Scientist: The starting design is a nanobody against exosome complex component Rrp41, with both chains numbered sequentially.

Target: MEEPEQLITDGKRIDDRKPEEMRPLKIEAGVLKKADGSAYLELGKNKVLAAVYGPRELHPRHLQRPDRAVLTCRYDMAPFSVEERARPGPSRRSREISKVSREALEPALFLQKYPRAGIEVSMEILQAGAGTRTAGISAASVALADAGIPMRDLVASLAAGKADDTIVLDLGKEEDQLGEADMPIAYMPQKEQITLLQMDGNFSPDEFDEALELAIEGCKQVYEKQREALSKKYAKEEKK

Nanobody: EVQLVESGGGLVQAGGSLRLSCVASGIDANPDFMAWYRQPPGNERDWVATIDGDDTIYADSVKGRFTVSRDNAKNTLYLQMNSLEPEDTATYYCWDFGLDIWGQGTLVTVSS

Structure prediction before any mutation:
Amino acid sequence: MEEPEQLITDGKRIDDRKPEEMRPLKIEAGVLKKADGSAYLELGKNKVLAAVYGPRELHPRHLQRPDRAVLTCRYDMAPFSVEERARPGPSRRSREISKVSREALEPALFLQKYPRAGIEVSMEILQAGAGTRTAGISAASVALADAGIPMRDLVASLAAGKADDTIVLDLGKEEDQLGEADMPIAYMPQKEQITLLQMDGNFSPDEFDEALELAIEGCKQVYEKQREALSKKYAKEEKK
Amino acid sequence: EVQLVESGGGLVQAGGSLRLSCVASGIDANPDFMAWYRQPPGNERDWVATIDGDDTIYADSVKGRFTVSRDNAKNTLYLQMNSLEPEDTATYYCWDFGLDIWGQGTLVTVSS
Repeated sequence: MEEPEQLITDGKRIDDRKPEEMRPLKIEAGVLKKADGSAYLELGKNKVLAAVYGPRELHPRHLQRPDRAVLTCRYDMAPFSVEERARPGPSRRSREISKVSREALEPALFLQKYPRAGIEVSMEILQAGAGTRTAGISAASVALADAGIPMRDLVASLAAGKADDTIVLDLGKEEDQLGEADMPIAYMPQKEQITLLQMDGNFSPDEFDEALELAIEGCKQVYEKQREALSKKYAKEEKK
Repeated sequence: EVQLVESGGGLVQAGGSLRLSCVASGIDANPDFMAWYRQPPGNERDWVATIDGDDTIYADSVKGRFTVSRDNAKNTLYLQMNSLEPEDTATYYCWDFGLDIWGQGTLVTVSS
């Protein structure tokens, strides 16, 4: 039995956005004094806290690499419902997101500059609202820059997808659950390089091209907000 | 066994104040990294505030009105809520990021 439900009505999405619009985005750099770099990010209902520690000597020594730093990413999320029981240890999803986040961020870093060191990135999802992995990656990139770690570019991350046969930017909760396809990407705008591309569901070749172009344009909007957040912090520090 | 127990909720007039407490019991609680959440009636859970060591971060809706703090000697997390408004009505929960557990919650009702 299938319940009919429209995701697009009169050219508008469930949350009144046009197909090409992203949710409201806010980014603040340098929010944790204890971290070497940090960022707080809101994307719609998503609230994400990223923290960076390092570069610092990696311990124990057997984990070190003699020719580069080791990047470690940790992704954690509180459960949505208080009725859900706590689960022990990291989930498979949490481990998978940690791995893809590391892979999305590594191409932007000069890890060979820091032999035998470690860089730790944590992404804490304080409140979830769909698209947490792309929000996490985008926040982590700002936190890395805030830590003063040299980067080839910032990494911006956002998804496009398909809902009711319409290509849409930045899927909300209903579109993520009920839509036909989802394509999160991570992108370095200055380098014009994709560092993550995942796809769930089906796109025709023309739909794939349209979704990818839309996701890249969305990442450029994220990038501008990331730059603004970092520039705003620098201006505050000069006035001290 | 490890538990988080919230207390201090109740009925309060708009403009009033309450202090919520969260006591962690058990061996492996990590009181340095905790948060407050709230769930208004019929709505989704909302993040309120996080304490991480000496750092505190607040949701925009509560900045300047709510203060999170801790007493390490009592292993207790506090949420001081001032200038309460009817929209602050919710069940309040604490969360310990090291233990991945919720407390039972404490109800706060703010009347106009």

How does it sit?

Colleague: Its framework Y37 and W47 lie against target L126, CDR2 meets the target's V31–K34 loop, and CDR3 reaches target A78, P79 and E124. All structures and binding effects here are computed, not measured.

Scientist: Is A29I a predicted gain or loss for binding?

Colleague: Seemingly a loss. Neither side chain holds the target from this CDR1 position. Elsewhere, binder F97 leaves target L126 while binder K63 pairs with target E28, so the cost may be indirect. The start remains the reference.

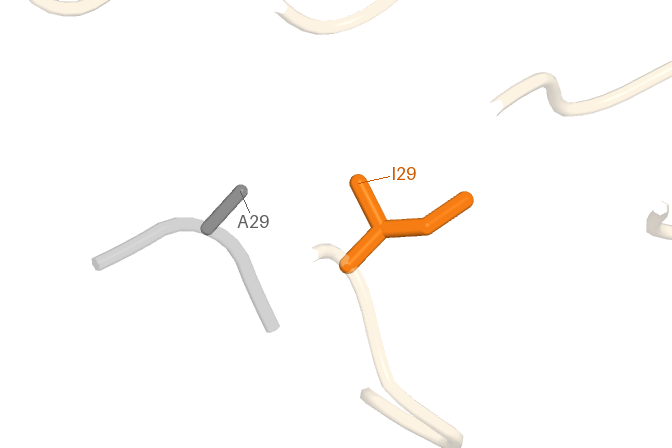
A29I, with the old binder overlaid on the new pose: old side chain gray, new orange, and target residues blue, though none is near enough here. Throughout, dashed lines are the polar contacts of just the one model drawn; some don't hold up in repeat predictions, and the text doesn't count them.

Scientist: Does D52Y/I57P retain less predicted affinity than the reference?

Colleague: Yes, far less, and no reliable pose emerges. In the reference's CDR2, D52 forms a salt bridge with target K34, and I57 nestles against target V31, L32 and L49. Losing the charge or kinking the backbone with proline could each be responsible.

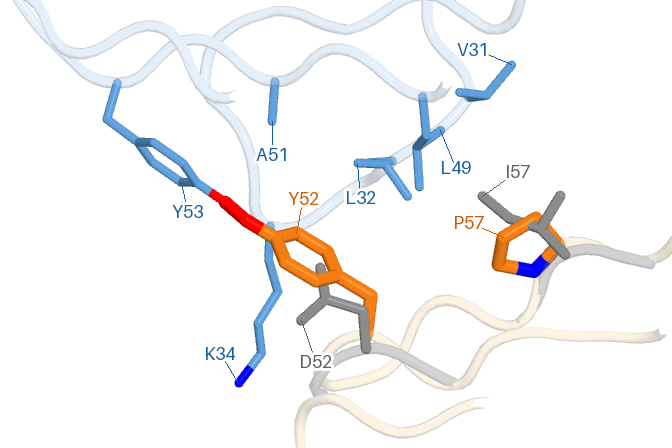
D52Y/I57P beside target V31, L32, K34 and L49.

Scientist: Is D55A predicted to be the better binder?

Colleague: No, far worse, with no dependable placement. D55, in CDR2, hydrogen-bonds to the backbone of target K33 and K34. Alanine's side chain cannot, which suggests these bonds anchor the loop.

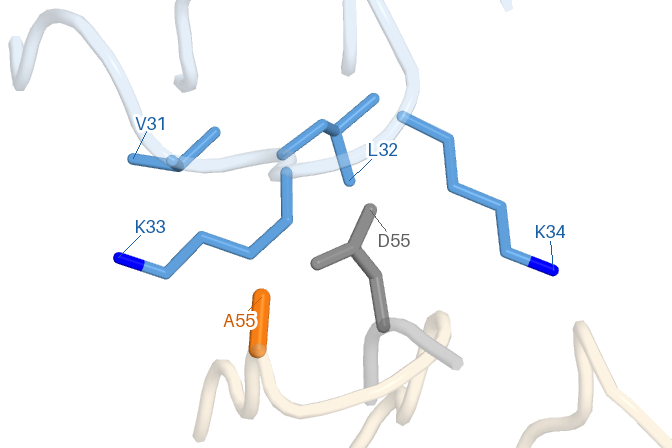
D55A at target V31, L32, K33 and K34.

Scientist: What's D28T/F33M likely to do to binding?

Colleague: Likely enhance it, so this mutant becomes the reference. In CDR1, position 28 has no lasting contact either way. F33 rested against target E124, whereas the flexible methionine only brushes target L49, E124 and L126. Those contacts don't explain the gain, and neither swap can be credited alone.

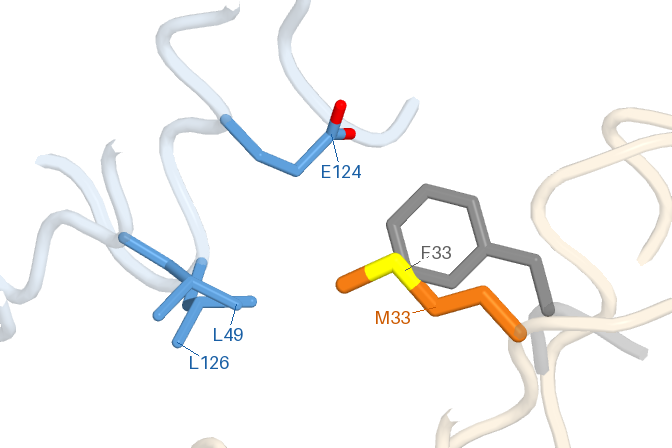
F33M near target L49, E124 and L126.

Scientist: Would you expect a gain or a loss from I57L/G98N?

Colleague: Seemingly a wash. Leucine keeps isoleucine's contacts with target V31 and L49 and adds Y40, so this hydrophobic patch appears to accept either shape. Position 98, in CDR3, stays free of the target. Neither swap is kept.

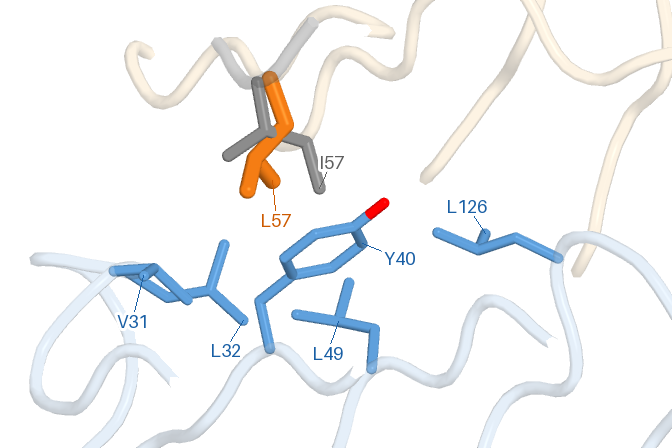
I57L among target V31, L32, Y40 and L49.

Scientist: Does M33R/G98N retain less affinity in the model?

Colleague: No, about the same. The long arginine skims target L32, L49, A51, Y53, S122 and E124 without a firm hold, and N98 again makes no lasting contact. Binder W102 gains contact with target A78, while binder D55 loses a salt bridge to target K33. The reference stands.

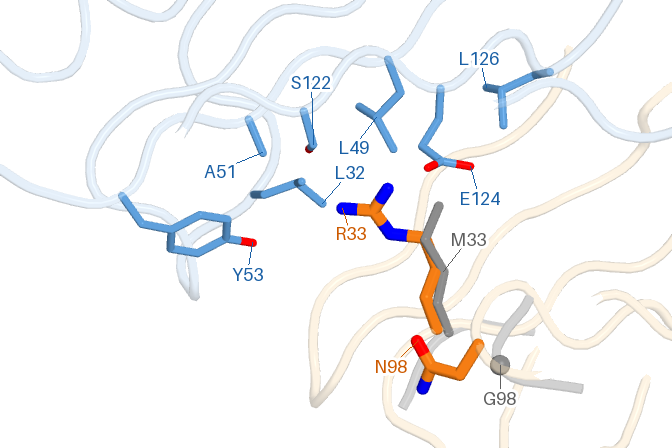
M33R/G98N, with target residues including L49, Y53 and E124.

Scientist: Is L99I/D100P predicted to bind better?

Colleague: No, comparably, so it isn't kept. Neither original CDR3 residue engages the target steadily, nor does I99, and proline merely grazes target A86 and R87. Binder D55's bridge to target K33 disappears again, apparently at little cost.

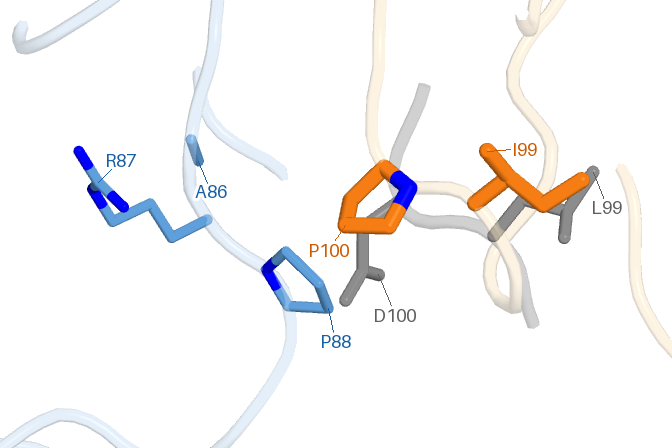
L99I/D100P near target A86, R87 and P88.

Scientist: What's D54E likely to do?

Colleague: Likely nothing. This CDR2 aspartate only brushes target K33, and the longer glutamate keeps the charge but finds no regular partner. D54 stays.

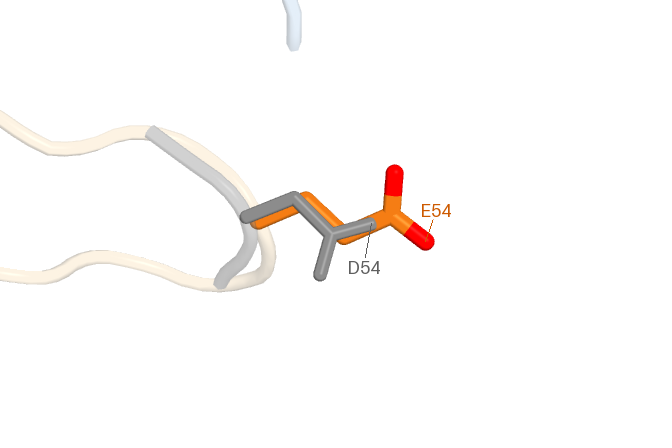
D54E, with no target residue near enough to draw.

Scientist: Does D100K come out as a gain or a loss?

Colleague: A predicted gain, and it becomes the reference. The aspartate had no steady partner, while lysine forms a salt bridge with target D76. Since the mutant with proline there changed little, the new pairing probably matters more than simply removing a negative charge.

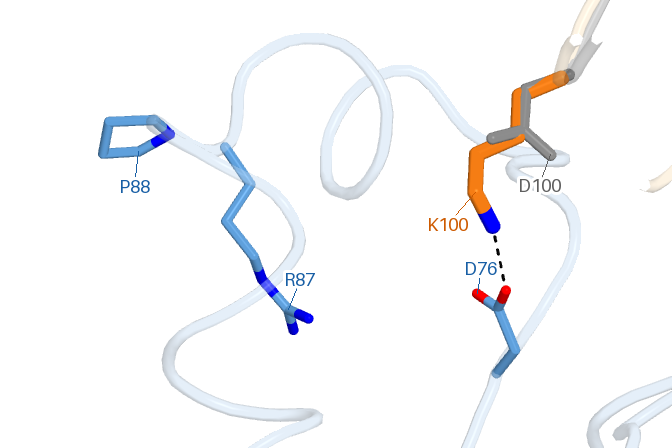
D100K with target D76, R87 and P88.

Scientist: Is N30D/P31D expected to retain less affinity than that reference?

Colleague: No, much the same. Both CDR1 positions lacked lasting contacts. D30 still does, and D31 just grazes target K34, without a salt bridge. Binder M33 settles against target L49, but the reference is unchanged.

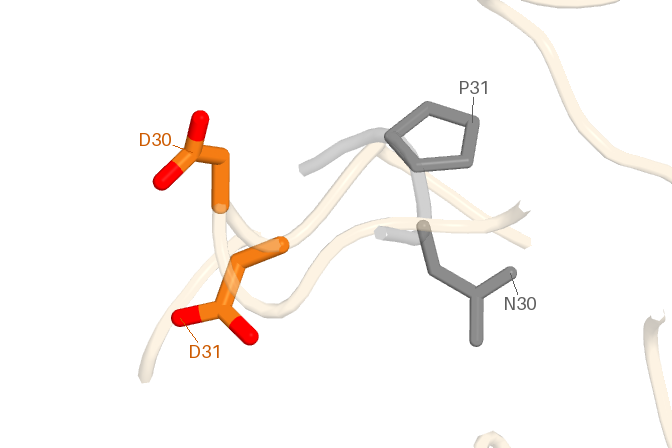
N30D/P31D, with the old binder overlaid on the new pose and no target residue close enough to show.

Scientist: Is D55L/F97N the better binder by prediction?

Colleague: No, far worse. Leucine still touches target L32 but loses the hydrogen bonds to the K33 and K34 backbone. In CDR3, F97 covered target E124 and L126, whereas the smaller, polar asparagine scarcely reaches E124. Binder K100 also nears the like-charged target R74. Either swap could hurt, though the first echoes D55A.

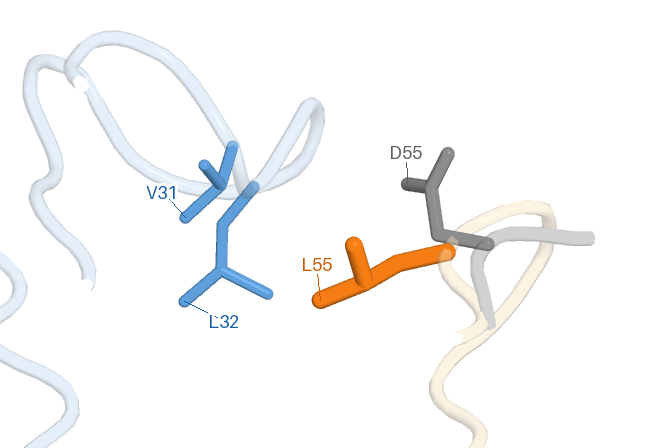
D55L by target V31 and L32, with the old binder overlaid on the new pose.

Scientist: What's the likely effect of D55E/I57L on binding?

Colleague: It likely diminishes it. Glutamate keeps the hydrogen bond to target K33's backbone but loses the one to K34, while leucine meets target L49 as isoleucine did. I57L seemed tolerated earlier, so I suspect glutamate is too long for this spot.

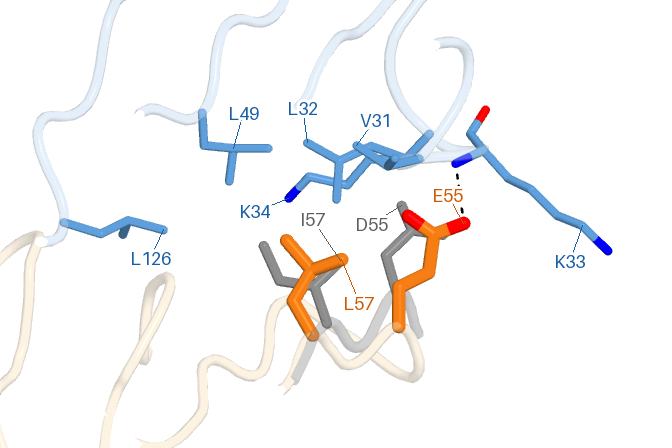
D55E/I57L beside target L32, K33, K34 and L49.

Scientist: And N30D/L99R, an expected gain or loss?

Colleague: Seemingly neither. Neither position holds the target before or after, so the new charges have no evident partners. The reference stays.

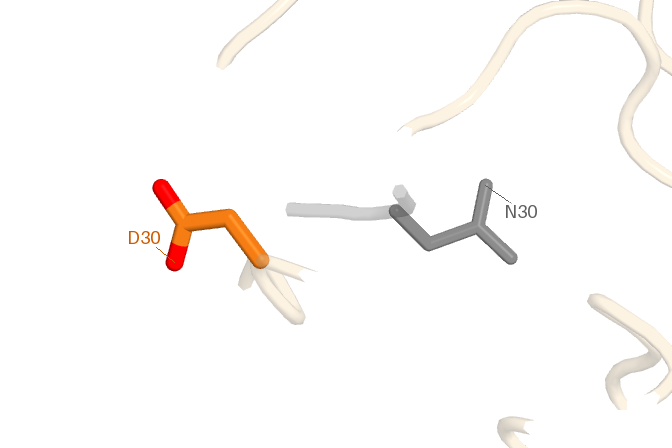
N30D, with the old binder overlaid on the new pose and no target residue within drawing range.

Scientist: Does D52F/I57Y retain less modelled affinity?

Colleague: Yes, far less. Phenylalanine leans on target L32 and K34 but gives up the K34 salt bridge. Tyrosine trades target L49 for V31 and L32, hydrogen-bonding to V31's backbone, and binder D55 loses its bond to target K34's backbone. The added bulk apparently cannot replace those interactions, though the two swaps' effects can't be separated.

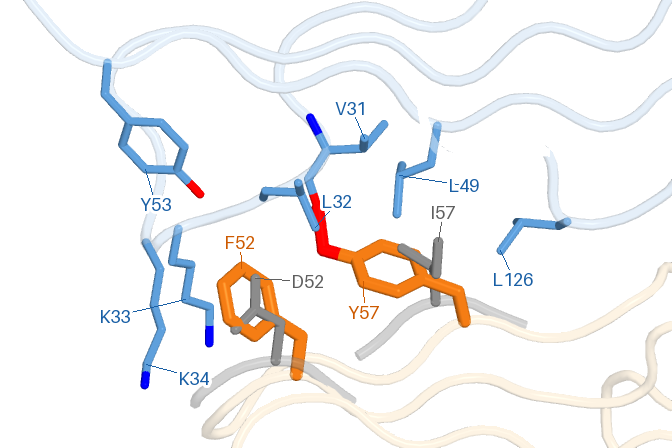
D52F/I57Y among target V31, L32, K34 and L49.

Scientist: Is P31D/D55S predicted to be the better binder?

Colleague: Yes, predicted better, and both swaps are kept. Where proline had no partner, D31 now forms a salt bridge and a backbone hydrogen bond with target K34. Serine hydrogen-bonds to the backbone of target V31 and K33, where aspartate bonded K33 and K34. Binder M33 also gains target L32 and L49, and binder I57 gains target Y40. P31D did little alongside N30D, so serine may help it reach target K34, but neither swap is isolated.

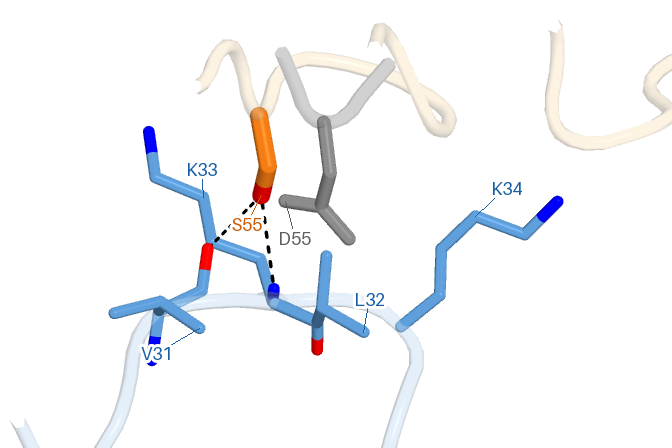
D55S against target V31, L32, K33 and K34.

Scientist: Which design comes out best overall?

Colleague: That mutant, carrying D28T/P31D/F33M/D55S/D100K. It is predicted to bind far better than the start, with a confidently modelled interface.

Final design: EVQLVESGGGLVQAGGSLRLSCVASGITANDDMMAWYRQPPGNERDWVATIDGDSTIYADSVKGRFTVSRDNAKNTLYLQMNSLEPEDTATYYCWDFGLKIWGQGTLVTVSS

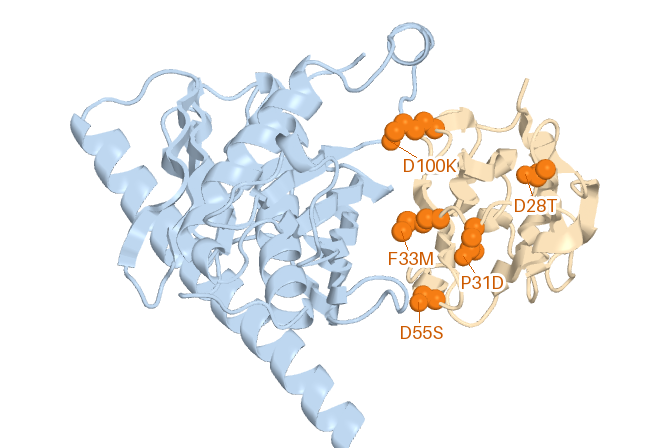
The final complex, with the target pale blue, the binder pale orange and the side chains changed from the start as orange spheres.

Scientist: So what does this target want from a binder?

Colleague: At the target's V31–K34 loop, the predictions favor a short hydrogen-bonding side chain at binder 55, aspartates at 31 and 52 to pair with target K34, and isoleucine or leucine at 57 against target L49. They also favor lysine at 100, opposite target D76.

Binder Y37, W47 and F97 cover target L126, while binder W95 and W102 meet target A78 and P79. Of these aromatics only F97 is varied, and never alone, so their value is inferred mainly from contacts.

The predictions argue against nonpolar or longer side chains at 55, against an aromatic at 52 combined with proline or tyrosine at 57, and against isoleucine at 29. The swaps at 30, 54, 98 and 99 offer no evident benefit.